# Editing a nanobody against an actinomycete thioredoxin

The target is a thioredoxin from Actinomycetota, and the sequence used may be only one domain of the protein. The nanobody's site spans several β-strands and the helices and loops beside them.

Target sequence: MAIDVTDATFQTDVVERSTAVAIVVDLWATWCGPCQTLTPILEKVVAETNGKVELVKVDIDQNPAIAQAFRVQSIPMVVAFKDGQPVDAFMGAQGEHEVRAFIDKLLPTEEENRIEALIQAGDELSLRQALELEPGNEDAIVGLADQLVEAGQPEEALALLERIPATDRTRVVAAKARVGVTPDDDHDATLTALLDQVKTDDEARQQFVDILELMGPDDPRTATYRKQLTARLF

Starting nanobody: QLQLVESGGGLVQAGGSMRLSCAASRNVNFLIMGWHRQAPGKQRELVAKILGEITYYADSVKGRFTISRDNTKNTVYLQMNSLKVEDTAVYYCAAIDGPNSQTYWGQGTQVTVSS

The predicted pose of the binder on its target:
């Protein structure tokens, strides 16, 4: 069912949410007769997408900031958001055929579905095929790079990770590629030895940070060593 | 049905500024309006778009370009500041019209940024 969105929730429930799923915004008011005709059609057609498109409703009388941002001059007004941006809109009541055409354009394309299926398959060939279709896909890059590290090809893994801006996920795989998979019981000795070098040796600093990344935030030693790093750098 | 006419392009030195205009033949205040560009040998790419007061910018122009509109004149503007040689392209005005999937394009205006 459609969610009511307010001036306070618009950023989260529409703009940010639209990076995960297409969001259709129904701008309406209680006095709007044509809105009463359009809203059930929108609800029906959006429901038929089984969550591939989501519908939100904004009462423009109760939400003046949203009404001003859209420069609403008449209602109903319907706006589609995808990836944090408006991608389509219409004004005035429309019949079911026109609403279906509007909603169908928001569905994932065949190419997008194919890329997602390749990523879900997750094997090396599938991930390489996904990257041929979308060279900057983070899921495919991280998945393939992780496999390359496990296969003893860390240089290729690092090259893949450099295609995109660093994220928490890419940093973990890059740390694996640089440090390798080593037993956990050696970290304290290695980190202690590196601390004497981190101020003057960029490779030692990088190795120190990589080991902390591999240990992760759940290891109580990570925060302790990070404080010691900061103390040595300043 | 909807005609879009760009103007304001030309030659400018790097670091300079330029304003493009797009005049629409009818009321477009309910449409998503935008600017795209196509550099030689490249695919056309989105530069900026506007719906009401809601704006979106490509990362490559964020902070340097500003899209705006004057609904009384049915005109959309692109203010381009701190221009770089990489901004050299044909700039196209676009309008997206409703569920009929109608995208209207202007003829394009050349912007050339010299070093």
């Amino acid at each position: 069912m459609a969610i009511d969105v307010t001036d306070a929730t618009f950023q989260t429930d529409v703009v940010e949410r639209s990076t995960a799923v297409a969001i259709v915004v129904d701008l309406w008011a209680t006095w709007c007769g044509p809105c009463q005709t359009l809203t059930p059609i929108l609800e029906k057609v959006v429901a038929e997408t089984n969550g591939k498109v989501e519908l939100v409703k904004v009462d423009i009388d109760q939400n003046p900031a949203i009404a001003q941002a859209f420069r609403v001059q008449s209602i109903p007004m319907v706006v589609a958001f995808k990836d944090g941006q408006p991608v389509d809109a219409f004004m005035g009541a429309q019949g079911e055929h026109e609403v279906r055409a509007f909603i169908d354009k928001l569905l994932p394309t065949e190419e997008e579905n194919r890329i997602e299926a390749l990523i879900q398959a997750g094997d090396e060939l599938s991930l390489r095929q996904a990257l041929e279709l979308e060279p900057g896909n983070e899921d495919a890059i991280v998945g393939l790079a992780d496999q390359l590290v496990e296969a003893g090809q860390p240089e290729e893994a690092l090259a893949l990770l450099e295609r995109i801006p660093a994220t928490d996920r890419t940093r973990v795989v890059a740390a694996k590629a640089r440090v390798g998979v080593t037993p956990d019981d050696d970290h304290d000795a290695t980190l202690t030895a590196l601390l004497d070098q981190v101020k003057t040796d960029d490779e030692a600093r990088q190795q120190f940070v990589d080991i902390l990344e591999l240990m992760g935030p759940d290891d109580p030693r990570t925060a302790t060593y990070r404080k010691q790093l900061t103390a040595r750098l300043f | 049905q909807l005609q879009l006419v760009e103007s304001g392009g030309g030659l400018v030195q790097a670091g300079g500024s330029m304003r493009l205009s797009c005049a629409a033949s009818r009321n477009v205040n309910f449409l998503i309006m935008g600017w795209h560009r196509q550099a030689p040998g490249k695919q056309r790419e989105l530069v900026a778009k506007i719906l009401g007061e809601i704006t979106y910018y490509a990362d490559s122009v964020k902070g340097r370009f500003t899209i705006s509109r004057d609904n009384t004149k049915n005109t959309v503007y692109l203010q381009m500041n701190s221009l770089k040689v990489e901004d050299t392209a044909v700039y196209y005005c676009a309008a997206i019209d409703g569920p009929n999937s109608q995208t209207y394009w202007g003829q394009g205006t050349q912007v050339t940024v010299s070093s």

Every structure and outcome here reflects how a prediction model sees the interface, and none comes from an experiment. Residues are numbered sequentially along each chain, with no antibody scheme. Each mutant is made from the best design so far, called the template.

## 1. p.Gly52Tyr

Per the model, binding after p.Gly52Tyr falls far below that of the template. Gly52, in CDR2, only grazes target Ala69, Phe70 and Arg71. With tyrosine the complex cannot be placed reliably, perhaps because the loop lies too close to the target to admit a ring.

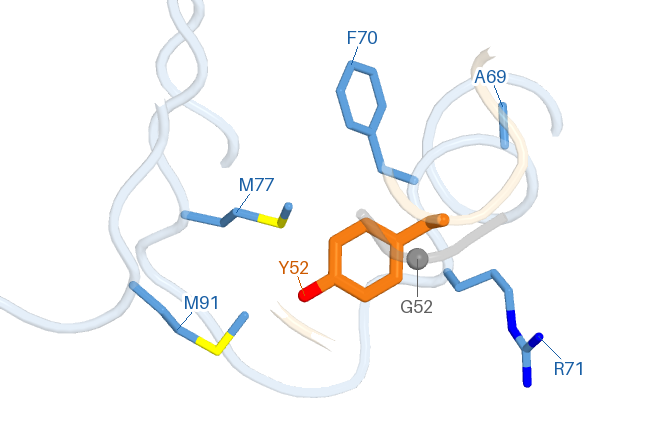
p.Gly52Tyr, with the old residue gray, the new one orange, and target Ala69, Phe70, Arg71, Met77 and Met91 blue. Throughout, dashed lines are the polar contacts of just the one model drawn; some don't hold up in repeat predictions, and the text doesn't count them.

## 2. p.Ser101Tyr

The predicted effect of p.Ser101Tyr is a reduction in binding relative to the template. Ser101, in CDR3, hydrogen-bonds to target Lys105, whereas tyrosine rests against target Ala101 and Lys105 without that bond. The added packing seems a poor exchange for a short polar link.

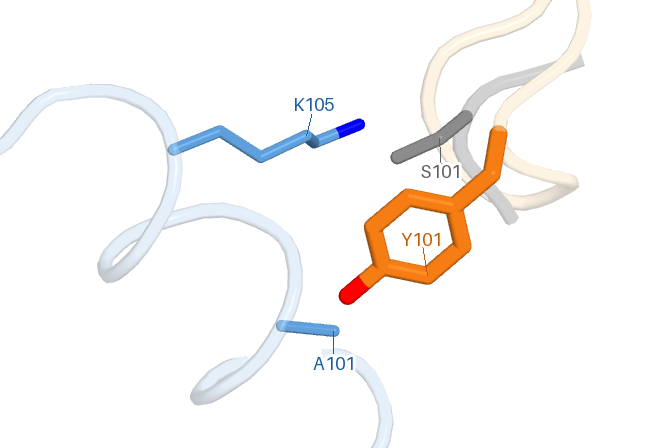
p.Ser101Tyr beside target Ala101 and Lys105.

## 3. p.Ile54Leu

Set against the template, p.Ile54Leu is predicted to bind worse. In CDR2, Ile54 lies against target Ala69, Phe70 and Pro86, and leucine keeps only the first two. These side chains are equal in size, so the position of the branch probably matters.

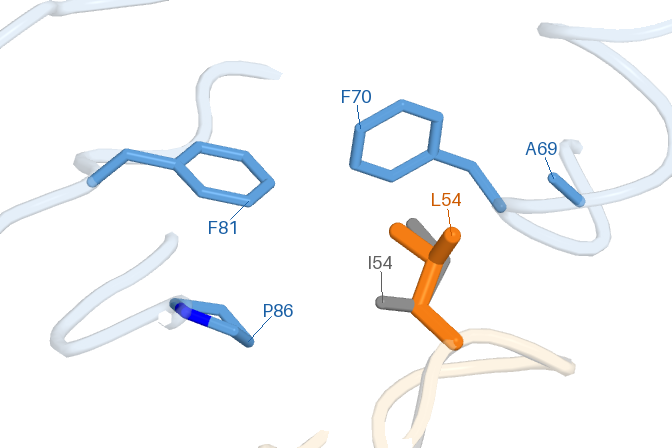
p.Ile54Leu with target Ala69, Phe70, Phe81 and Pro86.

## 4. p.Gly98Tyr

Modelled binding worsens with p.Gly98Tyr. The template's Gly98, in CDR3, sits lightly by target Asp88, Ala89 and Lys105. Tyrosine packs against target Ala89 and Phe90, but the binder's Pro99 loses its own contact with Phe90. The ring appears to gain its place at a neighbour's expense.

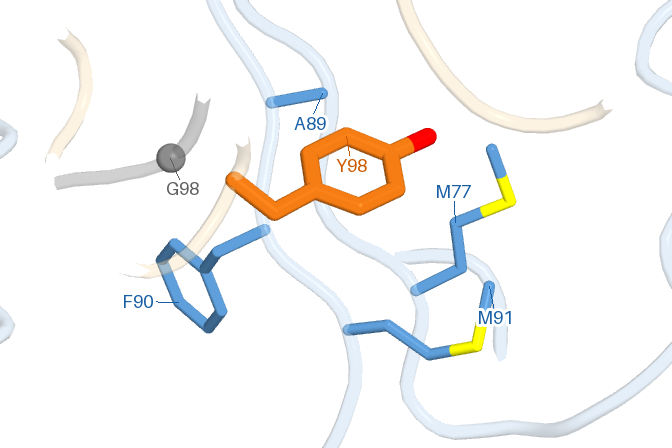
p.Gly98Tyr near target Ala89 and Phe90, with the old binder laid onto the new pose.

## 5. p.Gly98Glu

The affinity of p.Gly98Glu is estimated to be far lower than the template's. No dependable pose emerges, so there are no new contacts to read. Glycine lies near both Asp88 and Lys105 of the target, and a carboxylate might be repelled by the former, or might simply not fit.

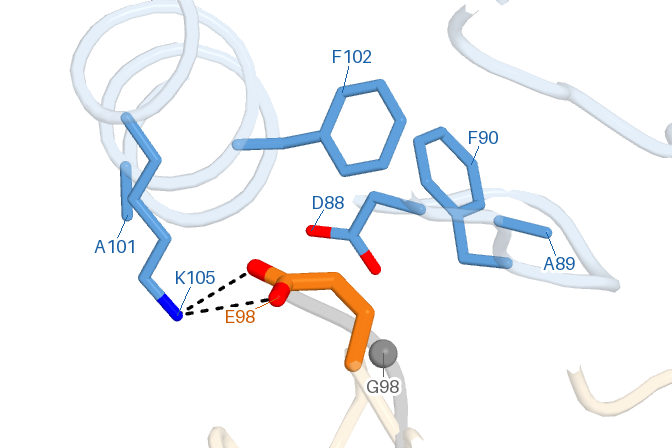
p.Gly98Glu with target residues including Asp88, Ala89 and Lys105.

## 6. p.Gly52Met

With p.Gly52Met, computed binding drops steeply from the template's level. Glycine's light contact with target Ala69 to Arg71 gives way to an uncertain pose. Methionine is flexible and unbranched, which suggests the difficulty goes beyond the rigidity of a ring.

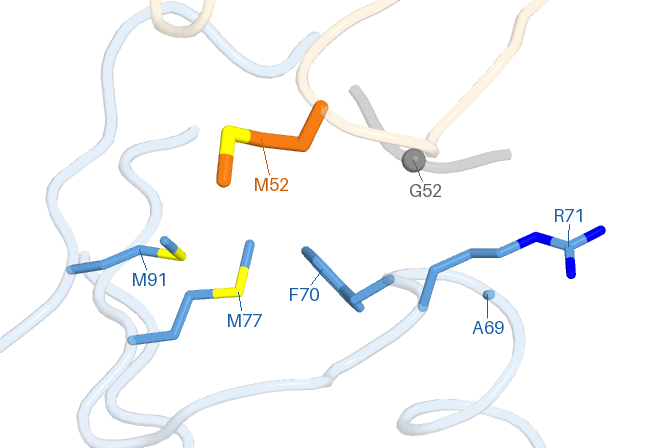
p.Gly52Met beside target Ala69, Phe70, Arg71, Met77 and Met91.

## 7. p.Ile32Tyr

The expected effect of p.Ile32Tyr is a large loss of binding against the template. Ile32, in CDR1, packs along target Pro86, Val87 and Asp88. The mutant has no trustworthy pose, plausibly because a long aromatic side chain holds the binder off this strand.

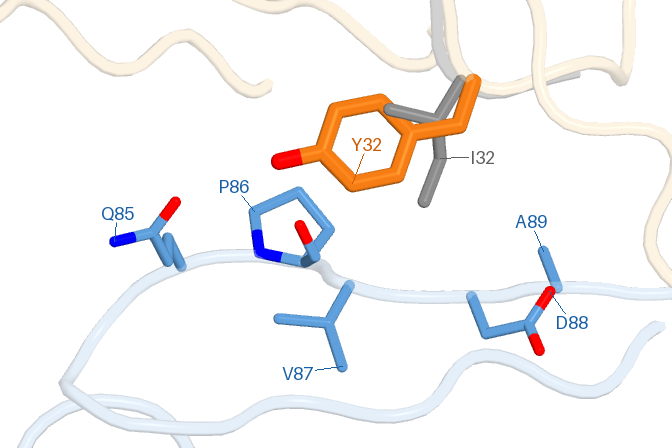
p.Ile32Tyr laid onto the earlier pose, along target Gln85 to Ala89.

## 8. p.Lys49His

Compared with the template, p.Lys49His is judged by the model to bind worse. Lys49, in CDR2, hydrogen-bonds to target Gln85 and to the backbone of target Pro86. Histidine keeps only the Gln85 bond, and is probably too short to serve both partners.

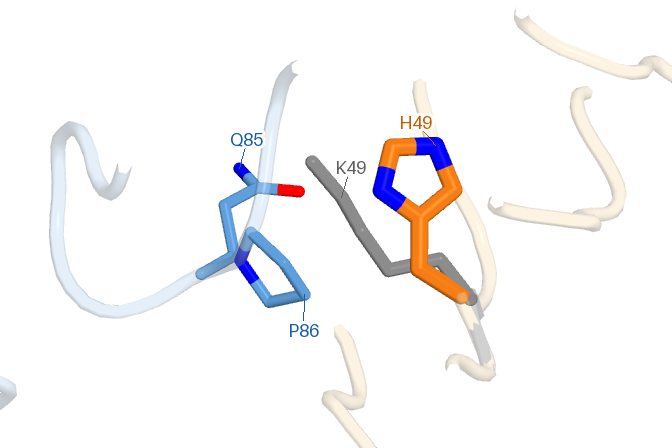
p.Lys49His with target Gln85 and Pro86, the old binder laid onto the new pose.

## 9. p.Gly98Trp

Predicted binding worsens greatly when the template takes p.Gly98Trp. Where glycine skims target Asp88, Ala89 and Lys105, tryptophan leaves the docking unresolved. With tyrosine and glutamate also unfavorable, CDR3 may depend on glycine's small size or backbone freedom.

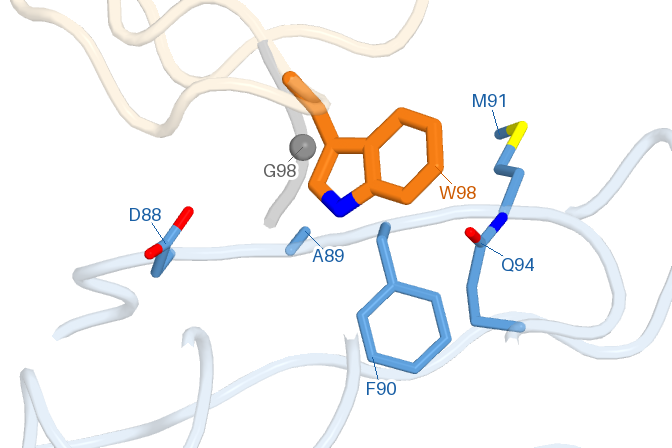
p.Gly98Trp beside target Asp88 to Met91 and Gln94.

## 10. p.Ile32Lys

The estimated affinity of p.Ile32Lys is far below the template's. Isoleucine's packing against target Pro86, Val87 and Asp88 is replaced by no reliable arrangement. Lysine could in principle pair with Asp88, but compact hydrophobic contact seems to count for more.

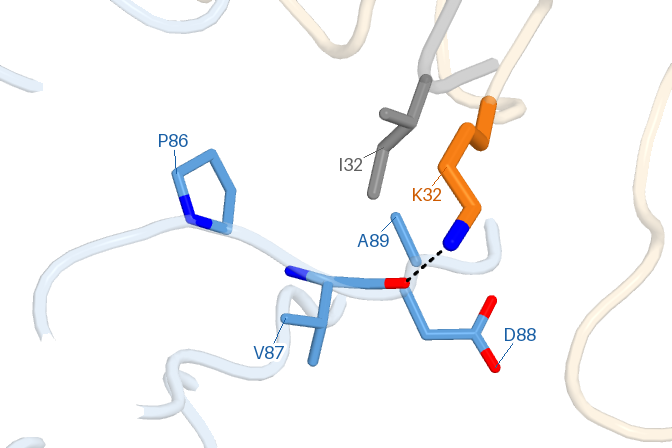
p.Ile32Lys with target Pro86, Val87, Asp88 and Ala89.

## 11. p.Ile32Trp

In the model, p.Ile32Trp moves binding sharply downward from the template. The binder no longer settles convincingly over target Pro86 to Asp88. Tryptophan offers plenty of nonpolar surface, so its bulk is the likelier problem.

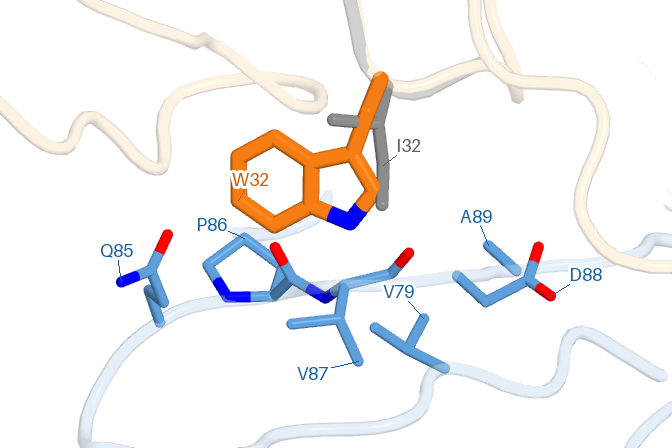
p.Ile32Trp laid onto the earlier pose, near target Val79 and Gln85 to Ala89.

## 12. p.Ile32Val

The predicted effect of p.Ile32Val on binding is about neutral, and the starting design remains the template. Valine keeps target Pro86 and Asp88 but loses Val87. Elsewhere, binder Ile54 picks up target Phe81, while binder Arg69 comes near the like-charged target Arg71. These shifts may offset one another, and a small β-branched side chain appears sufficient here.

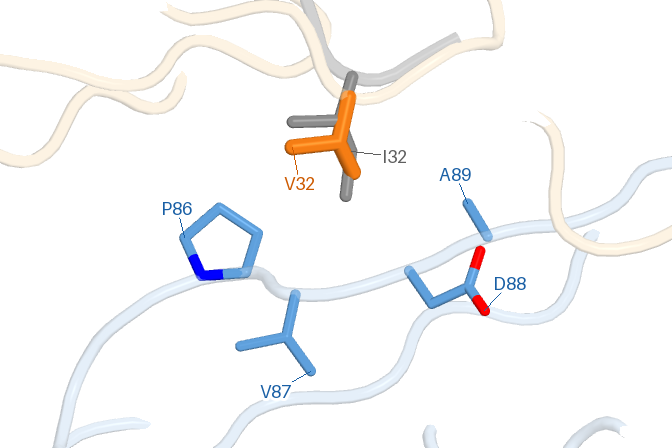
p.Ile32Val with target Pro86, Val87, Asp88 and Ala89.

## 13. p.Gly52Trp

Weighed against the template, p.Gly52Trp is predicted to bind far worse. Glycine's glancing approach to target Ala69, Phe70 and Arg71 is again replaced by an ill-defined complex, consistent with a CDR2 turn that has little room to spare.

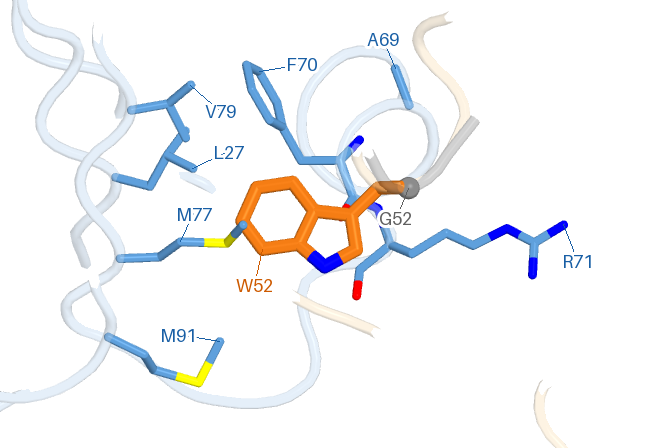
p.Gly52Trp laid onto the earlier pose, with target residues including Ala69, Phe70 and Arg71.

## 14. p.Phe30Asn

Modelled binding improves over the template with p.Phe30Asn, and the edit is carried forward. At this CDR1 position, both phenylalanine and asparagine pack against target Met91, so the contacts do not explain the gain. A smaller polar residue may simply suit the loop better.

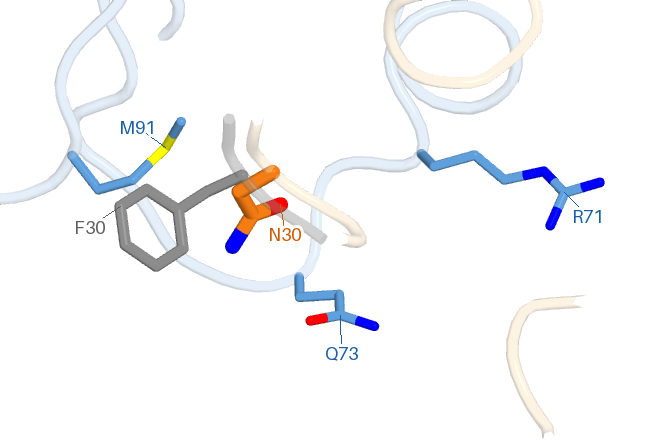
p.Phe30Asn beside target Arg71, Gln73 and Met91.

## 15. p.Gly52Arg

The affinity of p.Gly52Arg is estimated to be far lower than that of the template, which now carries Asn30. Where glycine only brushes the surface, arginine hydrogen-bonds to the backbone of target Phe70 and Arg71 and packs against both, plus Met77. However, binder Glu53 loses its packing with target Ala69. As with the other replacements here, adding a side chain may disturb the turn, even when it finds partners of its own.

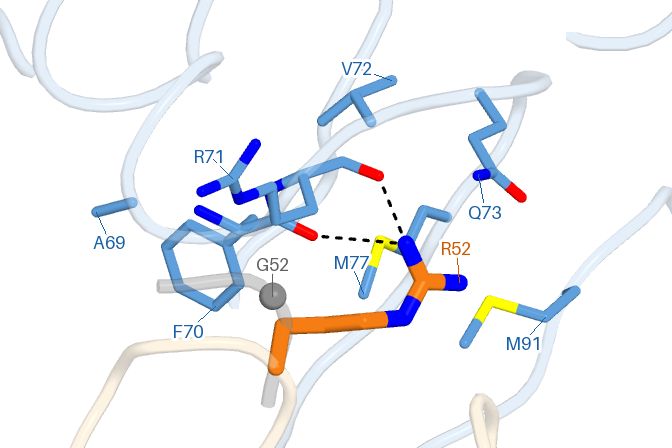
p.Gly52Arg with target Ala69 to Gln73, Met77 and Met91.

## 16. p.Asn100Pro

Per the model, binding after p.Asn100Pro rises far above the template's, and this mutant becomes the template. Neither residue at this CDR3 position holds a steady contact with the target. Next door, binder Ser101 gains a hydrogen bond to target Asp88 and a backbone hydrogen bond to target Lys105. Proline restricts the backbone, so it plausibly sets the loop in a shape that presents Ser101 well.

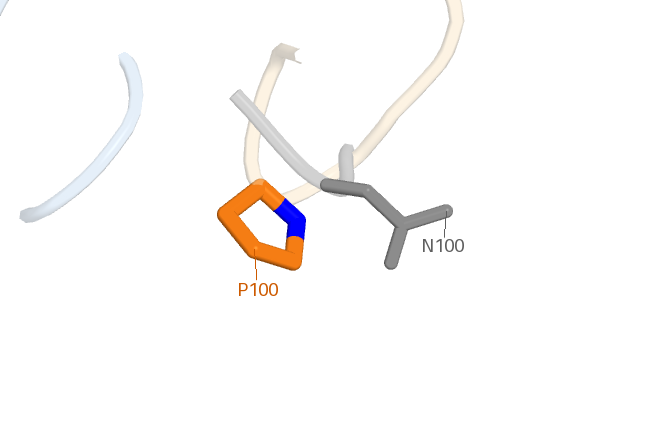
p.Asn100Pro, with the old binder laid onto the new pose and no target residue near enough to draw.

## 17. p.Ile96Tyr

The computed effect of p.Ile96Tyr is a large reduction in binding, so the template stands. Ile96, in CDR3, makes marginal contact with target Val87 and Asp88. Tyrosine finds no lasting partner on the target, although binder Ser101 gains packing against target Lys105. The contacts hardly account for so large a loss; the ring may upset the base of the loop.

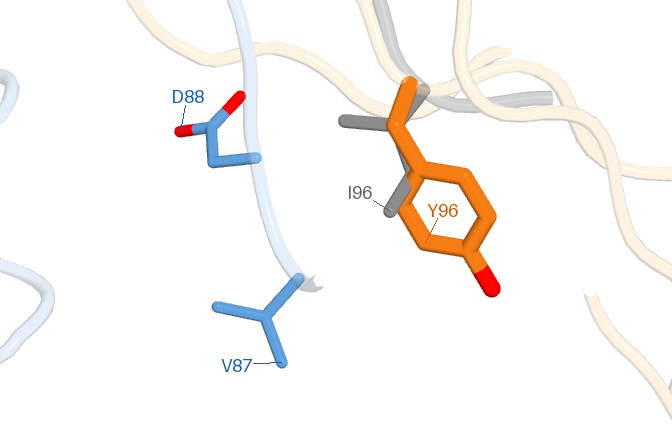
p.Ile96Tyr beside target Val87 and Asp88.

## The resulting design and what the target favors

The best design carries p.Phe30Asn and p.Asn100Pro. It is predicted to bind far better than the start, with a confidently modelled interface.

Final nanobody: QLQLVESGGGLVQAGGSMRLSCAASRNVNNLIMGWHRQAPGKQRELVAKILGEITYYADSVKGRFTISRDNTKNTVYLQMNSLKVEDTAVYYCAAIDGPPSQTYWGQGTQVTVSS

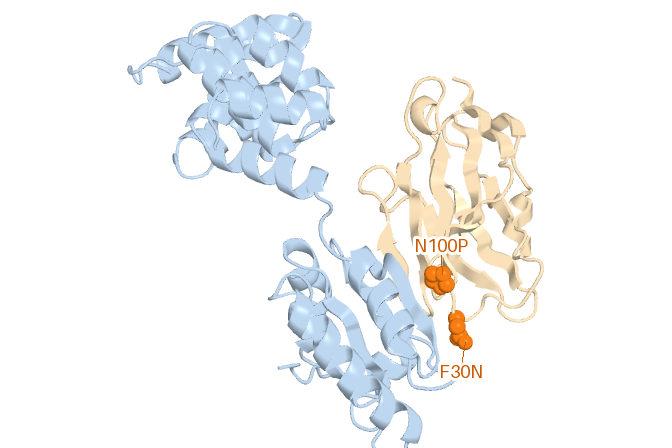
The final complex, with the target pale blue, the binder pale orange and the side chains changed by p.Phe30Asn and p.Asn100Pro as orange spheres.

The predictions favor aliphatic side chains at the centre of the interface. Binder Ile32 covers target Pro86 to Asp88, with valine an acceptable substitute. Binder Leu51 meets target Phe70, Val79 and Pro86, while binder Ile54, preferred over leucine, ends up against target Ala69 and Phe70.

Polar links surround this patch. The binder's long Lys49 reaches target Gln85 and the Pro86 backbone, and its small Ser101 bonds to target Asp88 and Lys105. Binder Glu53 forms a salt bridge with target Arg71, a hydrogen bond with Gln68 and a backbone pairing with Ala69. Binder Tyr56 rests on target Gln85, and binder Pro99 now lies against target Gln94 and Glu98. Leu51, Glu53, Tyr56 and Pro99 are never edited, so their roles rest on contacts alone.

In the binder's loops, the predictions favor glycine at 52 and 98, asparagine over phenylalanine at 30, and proline at 100. They disfavor aromatic residues or lysine at 32, histidine at 49, and tyrosine at 96 or 101. On this surface, loop shape appears to matter more than added bulk.